# Designing a nanobody against a DUF1488 domain

The target is a DUF1488 domain-containing protein from Nitrosomonadales.

Target sequence: MNHHRVKRNEFRLGDGAAVSIEYWTDPKTVCVAAFGTDGHQISLAVYQASVDSADAFNPQIQEALIDSLANALEYDLINHPEIHVRKR

Starting nanobody, numbered sequentially along the chain: EVQLVESGGGLVQPGGSLRLSCAASGVGFRVVFVGWFRQAPGKGREFVATHTNSPTGDRTNYADSVKGRFTISRDNAGNSVYLQMNSLRAEDTAVYYCLFLNQTSSPYVDVKLYWGQGTQVTVSS

Modelled complex:
Amino acid sequence: MNHHRVKRNEFRLGDGAAVSIEYWTDPKTVCVAAFGTDGHQISLAVYQASVDSADAFNPQIQEALIDSLANALEYDLINHPEIHVRKR
Amino acid sequence: EVQLVESGGGLVQPGGSLRLSCAASGVGFRVVFVGWFRQAPGKGREFVATHTNSPTGDRTNYADSVKGRFTISRDNAGNSVYLQMNSLRAEDTAVYYCLFLNQTSSPYVDVKLYWGQGTQVTVSS
């Protein structure tokens, strides 16, 4: 499986750490996670959406899924880092 | 089980206005995305407007064809979403669908996509 992550957004956590929100896709799934500058995943979870309909995979729907998951993950990392950011 | 009910469609003259509503029931941990899509006869579903949370507030996106004319909004509880459509044109004629992404748990997210049944908007003289 190709793990070509595509950068979607960048921001800094409250402690100043730089974070990249990145996505990748499988045939039935859109996945989003957050990574540090060293390329290691810093979000505890991978946010993903699976869909029941082929219409949900058209390019406009896929873009909406990516945007929605990326925004939700960013929100959670900023507002609830104690449960969404990996401990070191 | 999530159920979505669209309402507010109808027949309107060019230049008129309509307000669409979408009410959700049975939502789980939270709704992470709401949107409006439309489908004209013989075409695929087209993005119209979306609303997502962001760290600094809500983010909205619009298709270029509706920007400045349509406004998406959401109630404080987040279970109803609206589409205010102004300056309607014949090319806005379509069935309008609302779309929800519902997150079932945290911190692991496996969201499910839900579509409404659609509400017809017809813009004609």
């Amino acid at each position: 499986m190709n793990h070509h992550r595509v950068k979607r957004n960048e921001f800094r956590l409250g402690d100043g750490a730089a974070v990249s929100i990145e996505y990748w896709t499988d045939p039935k799934t859109v996945c989003v996670a957050a990574f540090g500058t060293d390329g290691h995943q810093i979000s505890l979870a991978v946010y993903q959406a699976s869909v029941d309909s082929a219409d949900a995979f058209n390019p406009q729907i896929q873009e909406a899924l990516i945007d929605s998951l990326a925004n939700a993950l960013e929100y959670d990392l900023i507002n609830h880092p104690e449960i969404h950011v990996r401990k070191r | 089980e999530v159920q979505l009910v669209e309402s507010g469609g109808g027949l309107v003259q060019p230049g008129g206005s309509l307000r669409l509503s979408c009410a959700a029931s049975g939502v789980g941990f939270r709704v992470v995305f709401v949107g409006w899509f439309r489908q004209a006869p013989g075409k695929g579903r087209e993005f119209v407007a979306t609303h997502t949370n962001s760290p600094t507030g809500d983010r909205t996106n619009y298709a270029d064809s509706v920007k400045g004319r349509f406004t998406i909004s959401r109630d404080n509880a987040g279970n109803s979403v609206y589409l205010q459509m102004n300056s309607l044109r014949a090319e806005d004629t379509a069935v309008y669908y609302c779309l929800f992404l519902n997150q079932t748990s945290s911190p692991y997210v496996d969201v499910k996509l839900y579509w409404g049944q659609g509400t017809q908007v017809t813009v004609s003289s």

All structures and binding effects described here are computed predictions rather than laboratory measurements.

## Step 1: Y108T

Y108, in the binder's CDR3 loop, only grazes the target's A45. Does binding survive Y108T intact?

Result: Yes, it is predicted to stay about the same. Threonine makes no steady contact, so the tyrosine ring probably adds little. The starting design remains the baseline, the best design so far.

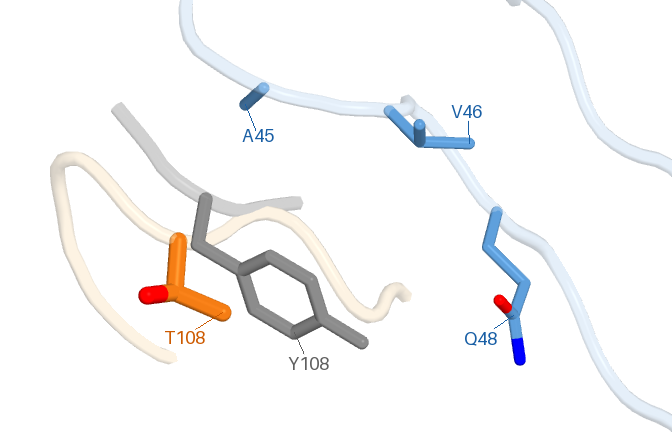
Y108T near the target's A45, V46 and Q48, with the old side chain gray, the new one orange and target residues blue. Each close-up shows one of several predicted models, with close polar atoms joined by dashes; the description keeps to bonds found in a majority of the models.

## Step 2: V111F

The binder's V111, also in CDR3, forms a backbone hydrogen bond with the target's Q48 and packs against A49 and L69. Is binding better after V111F, or not?

Result: Better, the prediction says, and V111F joins the baseline. Phenylalanine keeps those contacts, adds packing against Y47 and Q48, and bonds to the backbone of S50. Its larger ring probably fills the space between the target's strand and helix more fully. Elsewhere, the binder's R59 gains a salt bridge to D67, while its P107 and L113 lose contact with L44 and V51, respectively.

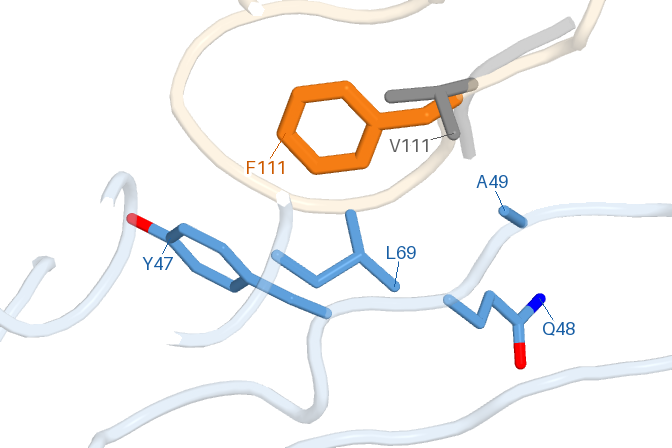
V111F beside the target's Y47, Q48, A49 and L69.

## Step 3: F111I

The binder's F111 now rests against the target's Y47, Q48, A49 and L69. Does F111I raise binding?

Result: It doesn't; it lowers predicted binding, so F111 stays. Isoleucine only brushes Q48, A49 and S50, and the backbone bonds vanish, as does a hydrogen bond from the binder's D110 to Q48. L113 regains V51, but a short, branched side chain seems a poor replacement for the ring.

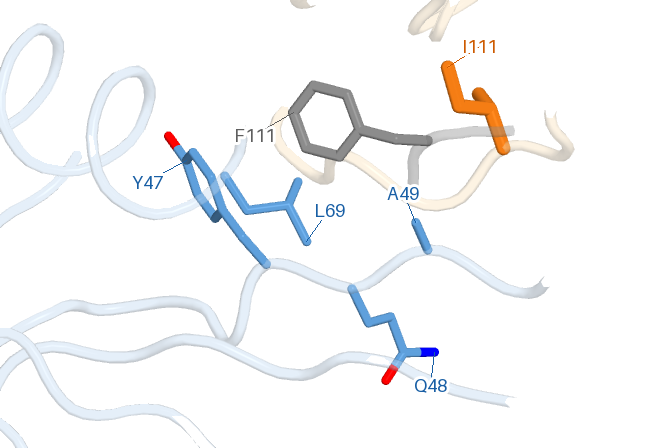
F111I beside the target's Y47, Q48, A49 and L69.

## Step 4: R30L

R30, in the binder's CDR1, forms a salt bridge with D76 on a target helix. Could R30L weaken the interaction?

Result: Yes, it likely weakens it, and R30 stays. Leucine makes no steady contact and has no charge to pair with the aspartate, which probably explains the loss.

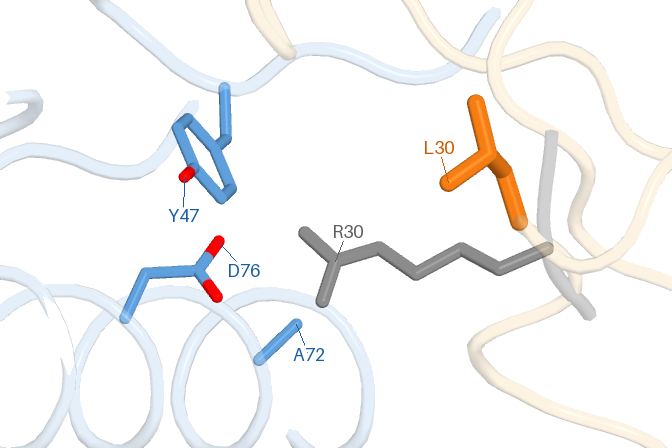
R30L near the target's Y47, A72 and D76.

## Step 5: F111L

The binder's F111 combines packing with backbone bonds to the target's Q48 and S50. Is F111L a neutral change for binding?

Result: No, it is predicted to be detrimental and is dropped. Leucine retains only the Q48 bond and the L69 packing. With valine, isoleucine and leucine all trailing phenylalanine, the site appears to favor a broad ring over hydrophobicity alone.

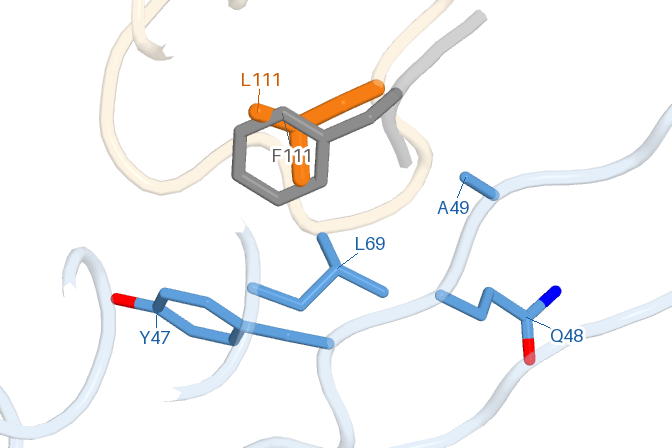
F111L beside the target's Y47, Q48, A49 and L69.

## Step 6: N53R

The binder's N53, in CDR2, has a backbone hydrogen bond to the target's N71. Does N53R render the binder less effective?

Result: No, it should be about equally effective, and the baseline stands. Arginine only skims N71 and finds no acidic partner, so the hydrogen bond it gives up may matter little.

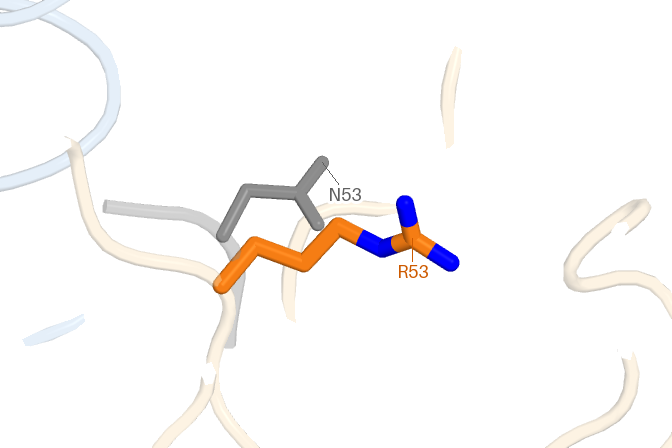
N53R, with no target residue close enough to be drawn.

## Step 7: T50L

The binder's T50, in CDR2, lightly touches the target's A64. Does binding survive T50L intact?

Result: Yes, predicted binding holds steady, and T50 stays. Leucine touches A64 just as lightly, so its extra hydrophobic surface apparently goes unused.

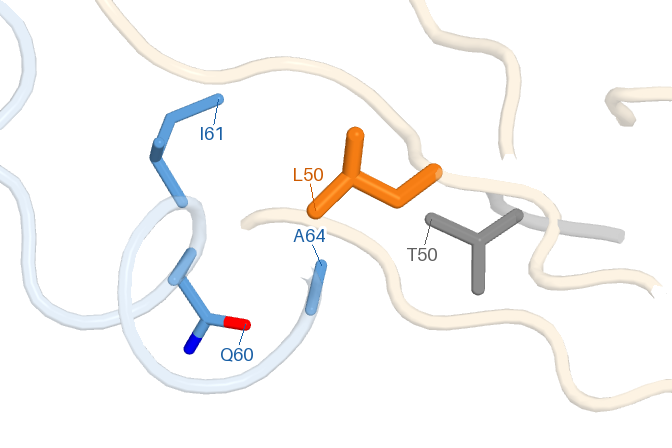
T50L near the target's Q60, I61 and A64.

## Step 8: Y108L

In the current baseline, the binder's Y108 brushes the target's A45 and V46. Is binding better after Y108L, or not?

Result: Not better; it is essentially unchanged in the model, and Y108 stays. Like threonine, leucine makes no lasting contact, suggesting that this side chain is peripheral.

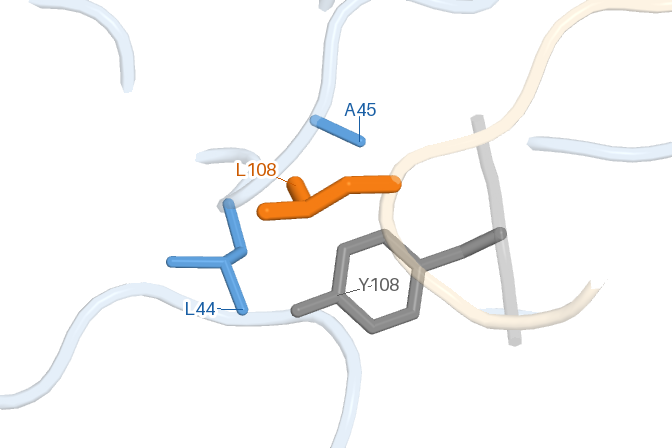
Y108L near the target's L44 and A45, with the old binder laid onto the new pose.

## Step 9: V109G

The binder's V109, in CDR3, forms a backbone hydrogen bond with the target's Q48. Does V109G raise binding?

Result: It does, by prediction, and V109G enters the baseline. Glycine makes the same bond, so the contacts don't explain the gain. Its flexibility may let the loop settle more comfortably against the target's strand.

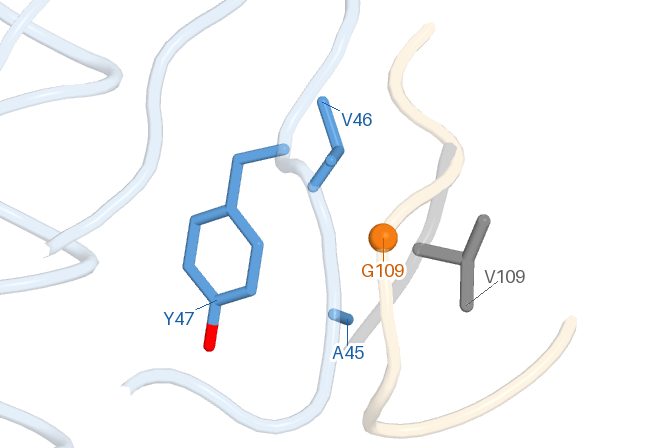
V109G near the target's A45, V46 and Y47.

## Step 10: R30D

The binder's R30 still pairs with the target's D76. Could reversing its charge with R30D weaken the interaction?

Result: Yes, a weaker interaction is expected, and R30 is kept. Aspartate makes no steady contact and may repel D76. The binder's P55 picks up packing against Y75, which apparently cannot compensate.

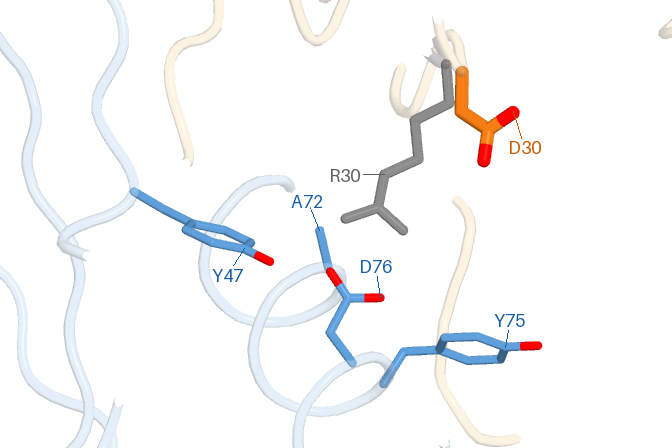
R30D near the target's Y47, A72, Y75 and D76.

## Step 11: R30F

R30F puts an aromatic ring in place of the binder's salt bridge to D76. Is that neutral for binding?

Result: No, it is modelled as detrimental and is set aside. P55 again gains Y75, but the ring finds no stable partner. Unlike position 111, this site seems to offer it nowhere useful to pack.

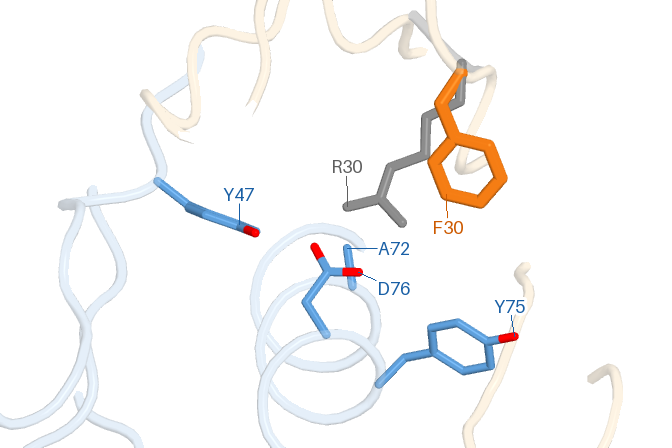
R30F near the target's Y47, A72, Y75 and D76.

## Step 12: R30P

R30P trades the binder's long, flexible link to D76 for a rigid proline. Does it make the binder less effective?

Result: Yes, less effective in the prediction, so the baseline holds. Proline has no steady target contact. The missing salt bridge could account for this without any backbone strain.

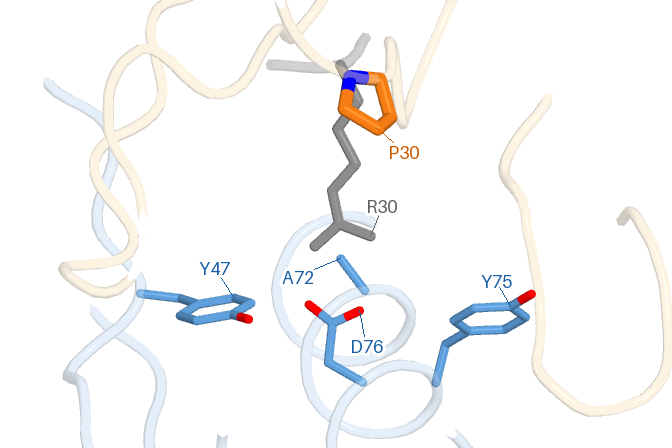
R30P near the target's Y47, A72, Y75 and D76.

## Step 13: R30Y

Tyrosine has a hydroxyl that could hydrogen-bond to D76, the target partner of the binder's R30. Does binding survive R30Y intact?

Result: No, it is predicted to weaken sharply, and R30 stays. Tyrosine never settles on the target. The binder's F33 shifts from S68 to I61, V32 picks up S68, P55 loses E74 and L101 loses L69. This rearrangement may compound the loss of the salt bridge.

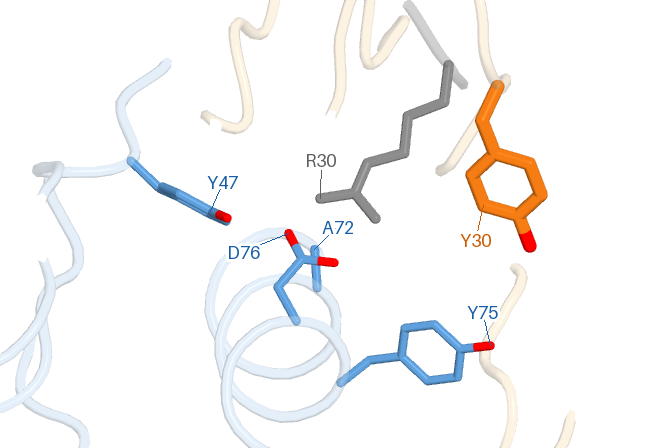
R30Y near the target's Y47, A72, Y75 and D76.

## Step 14: R30M

Methionine is long and flexible, like the binder's R30 that reaches D76, but uncharged. Is binding better after R30M, or not?

Result: Not better; it is predicted to be far worse and is discarded. Methionine makes no steady contact, suggesting that length alone is insufficient. The binder's Q103 bonds to D76 instead, and P55 and P107 gain packing. However, the hydrogen bonds from F111 to Q48 and W115 to D55 disappear, along with L101's contact with L69.

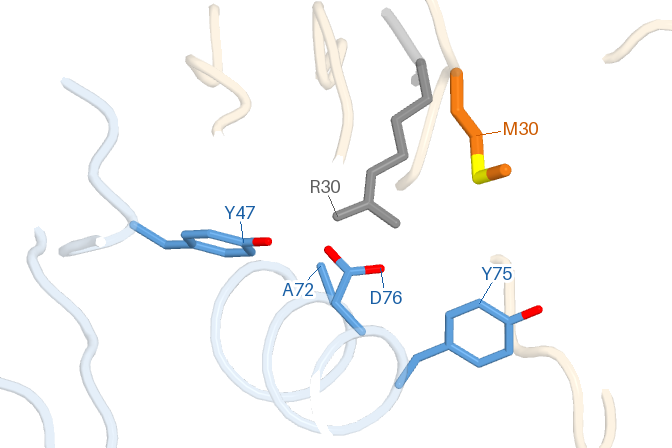
R30M near the target's Y47, A72, Y75 and D76.

## Step 15: P55F

The binder's P55, in CDR2, lies against the target's helical N71 and E74. Does P55F raise binding?

Result: It doesn't; computed binding is flat, and P55 stays. Phenylalanine keeps E74 and exchanges N71 for Y75 and I78, apparently an even trade.

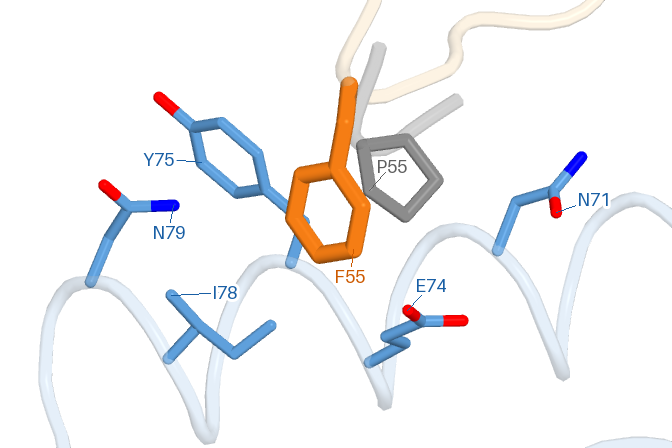
P55F near the target's N71, E74, Y75, I78 and N79.

## Step 16: R30H

R30H offers a polar ring in place of the binder's arginine at the target's D76. Could it weaken the interaction?

Result: Yes, a large drop is predicted, and R30 remains. Histidine, shorter and mostly uncharged at neutral pH, makes no steady contact, and the binder's W115 stops packing against D55. The lost salt bridge is the likely common cause at position 30, though it doesn't explain why some replacements cost more than others.

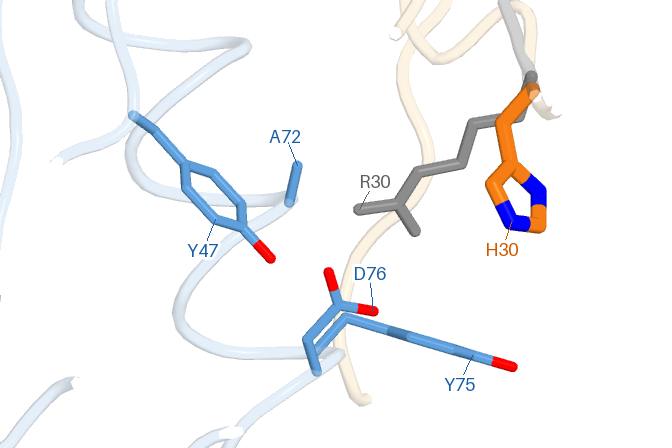
R30H near the target's Y47, A72, Y75 and D76.

## Step 17: P55E

P55E places an acid where the binder's proline meets the target's N71 and E74. Is it neutral for binding?

Result: Yes, it is predicted to be neutral, leaving the baseline as it is. Glutamate packs against Y75 instead. With proline, phenylalanine and glutamate faring alike, this position looks tolerant.

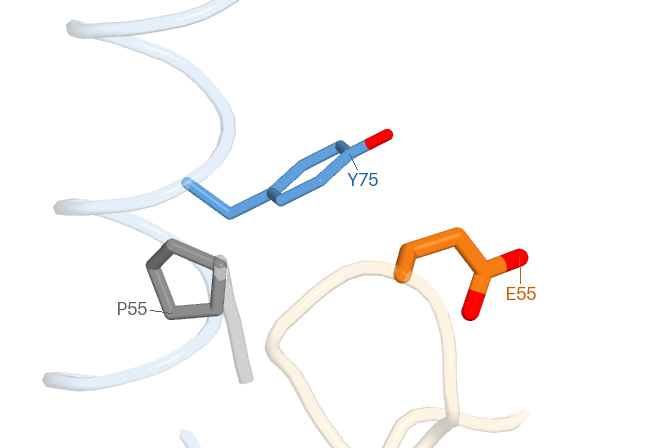
P55E near the target's Y75, with the old binder laid onto the new pose.

## Step 18: S54I

The binder's S54, in CDR2, makes only glancing contact with the target's N71 and Y75. Does S54I render the binder less effective?

Result: No, it is expected to be more effective, and S54I joins the baseline. Isoleucine packs against N71, and the neighboring P55 gains Y75, although L101 loses L69. The bulkier side chain probably gives CDR2 a snugger fit along the helix.

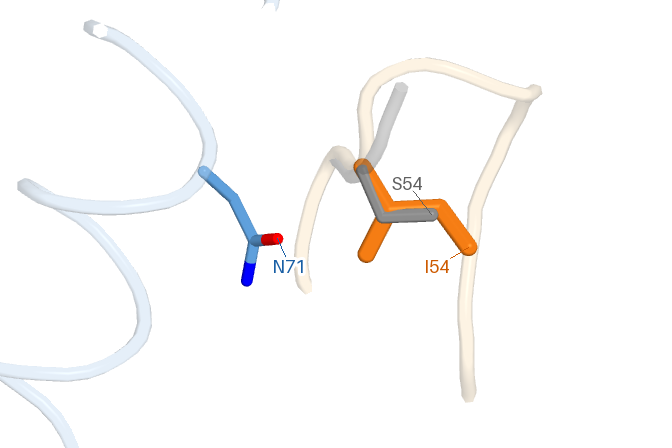
S54I beside the target's N71.

## Step 19: R59M

The binder's R59, in CDR2, forms a salt bridge with the target's D67. Does binding survive R59M intact?

Result: No, it weakens in the prediction, so R59 stays. Methionine makes no steady contact. As at position 30, the positive charge seems to be what counts.

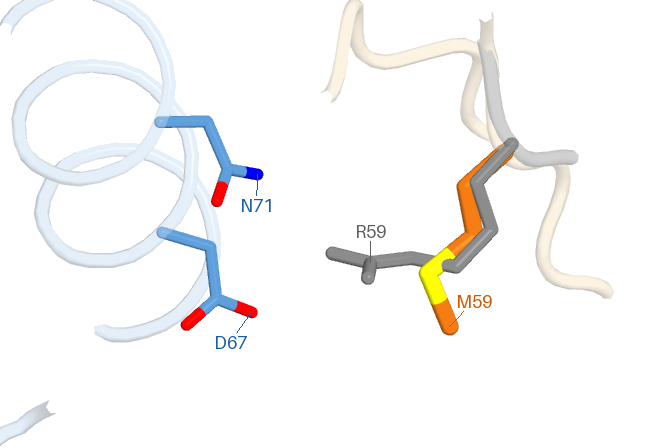
R59M near the target's D67 and N71.

## What this target wants

The best design carries V111F, V109G and S54I. It is predicted to bind far better than the start, with a confidently modelled interface.

Final sequence: EVQLVESGGGLVQPGGSLRLSCAASGVGFRVVFVGWFRQAPGKGREFVATHTNIPTGDRTNYADSVKGRFTISRDNAGNSVYLQMNSLRAEDTAVYYCLFLNQTSSPYGDFKLYWGQGTQVTVSS

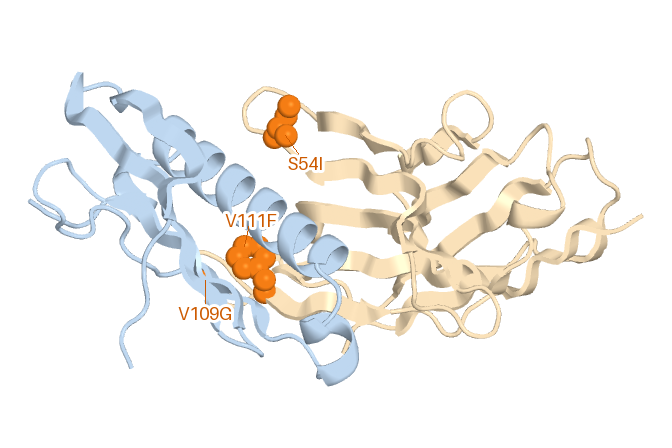
The final complex, with the target pale blue, the binder pale orange and the side chains that differ from the start as orange spheres.

Along the target's strand, the predictions favor backbone hydrogen bonds from CDR3 to Q48, with glycine at binder position 109 and phenylalanine at 111 packing against Y47, A49 and L69. Along the helix, they favor arginines at binder positions 30 and 59, paired with D76 and D67, and isoleucine over serine at 54, against N71.

The binder's F33, F37, F47, L101, L113 and W115 supply further packing across the target's Q60, I61, A64, L65 and S68, though none was varied. Binder positions 50, 53, 55 and 108 tolerate the substitutions tried without a predicted gain.

The predictions argue against smaller aliphatic side chains at 111 and against giving up either salt bridge, especially the one from R30, where every replacement tried lowers predicted binding.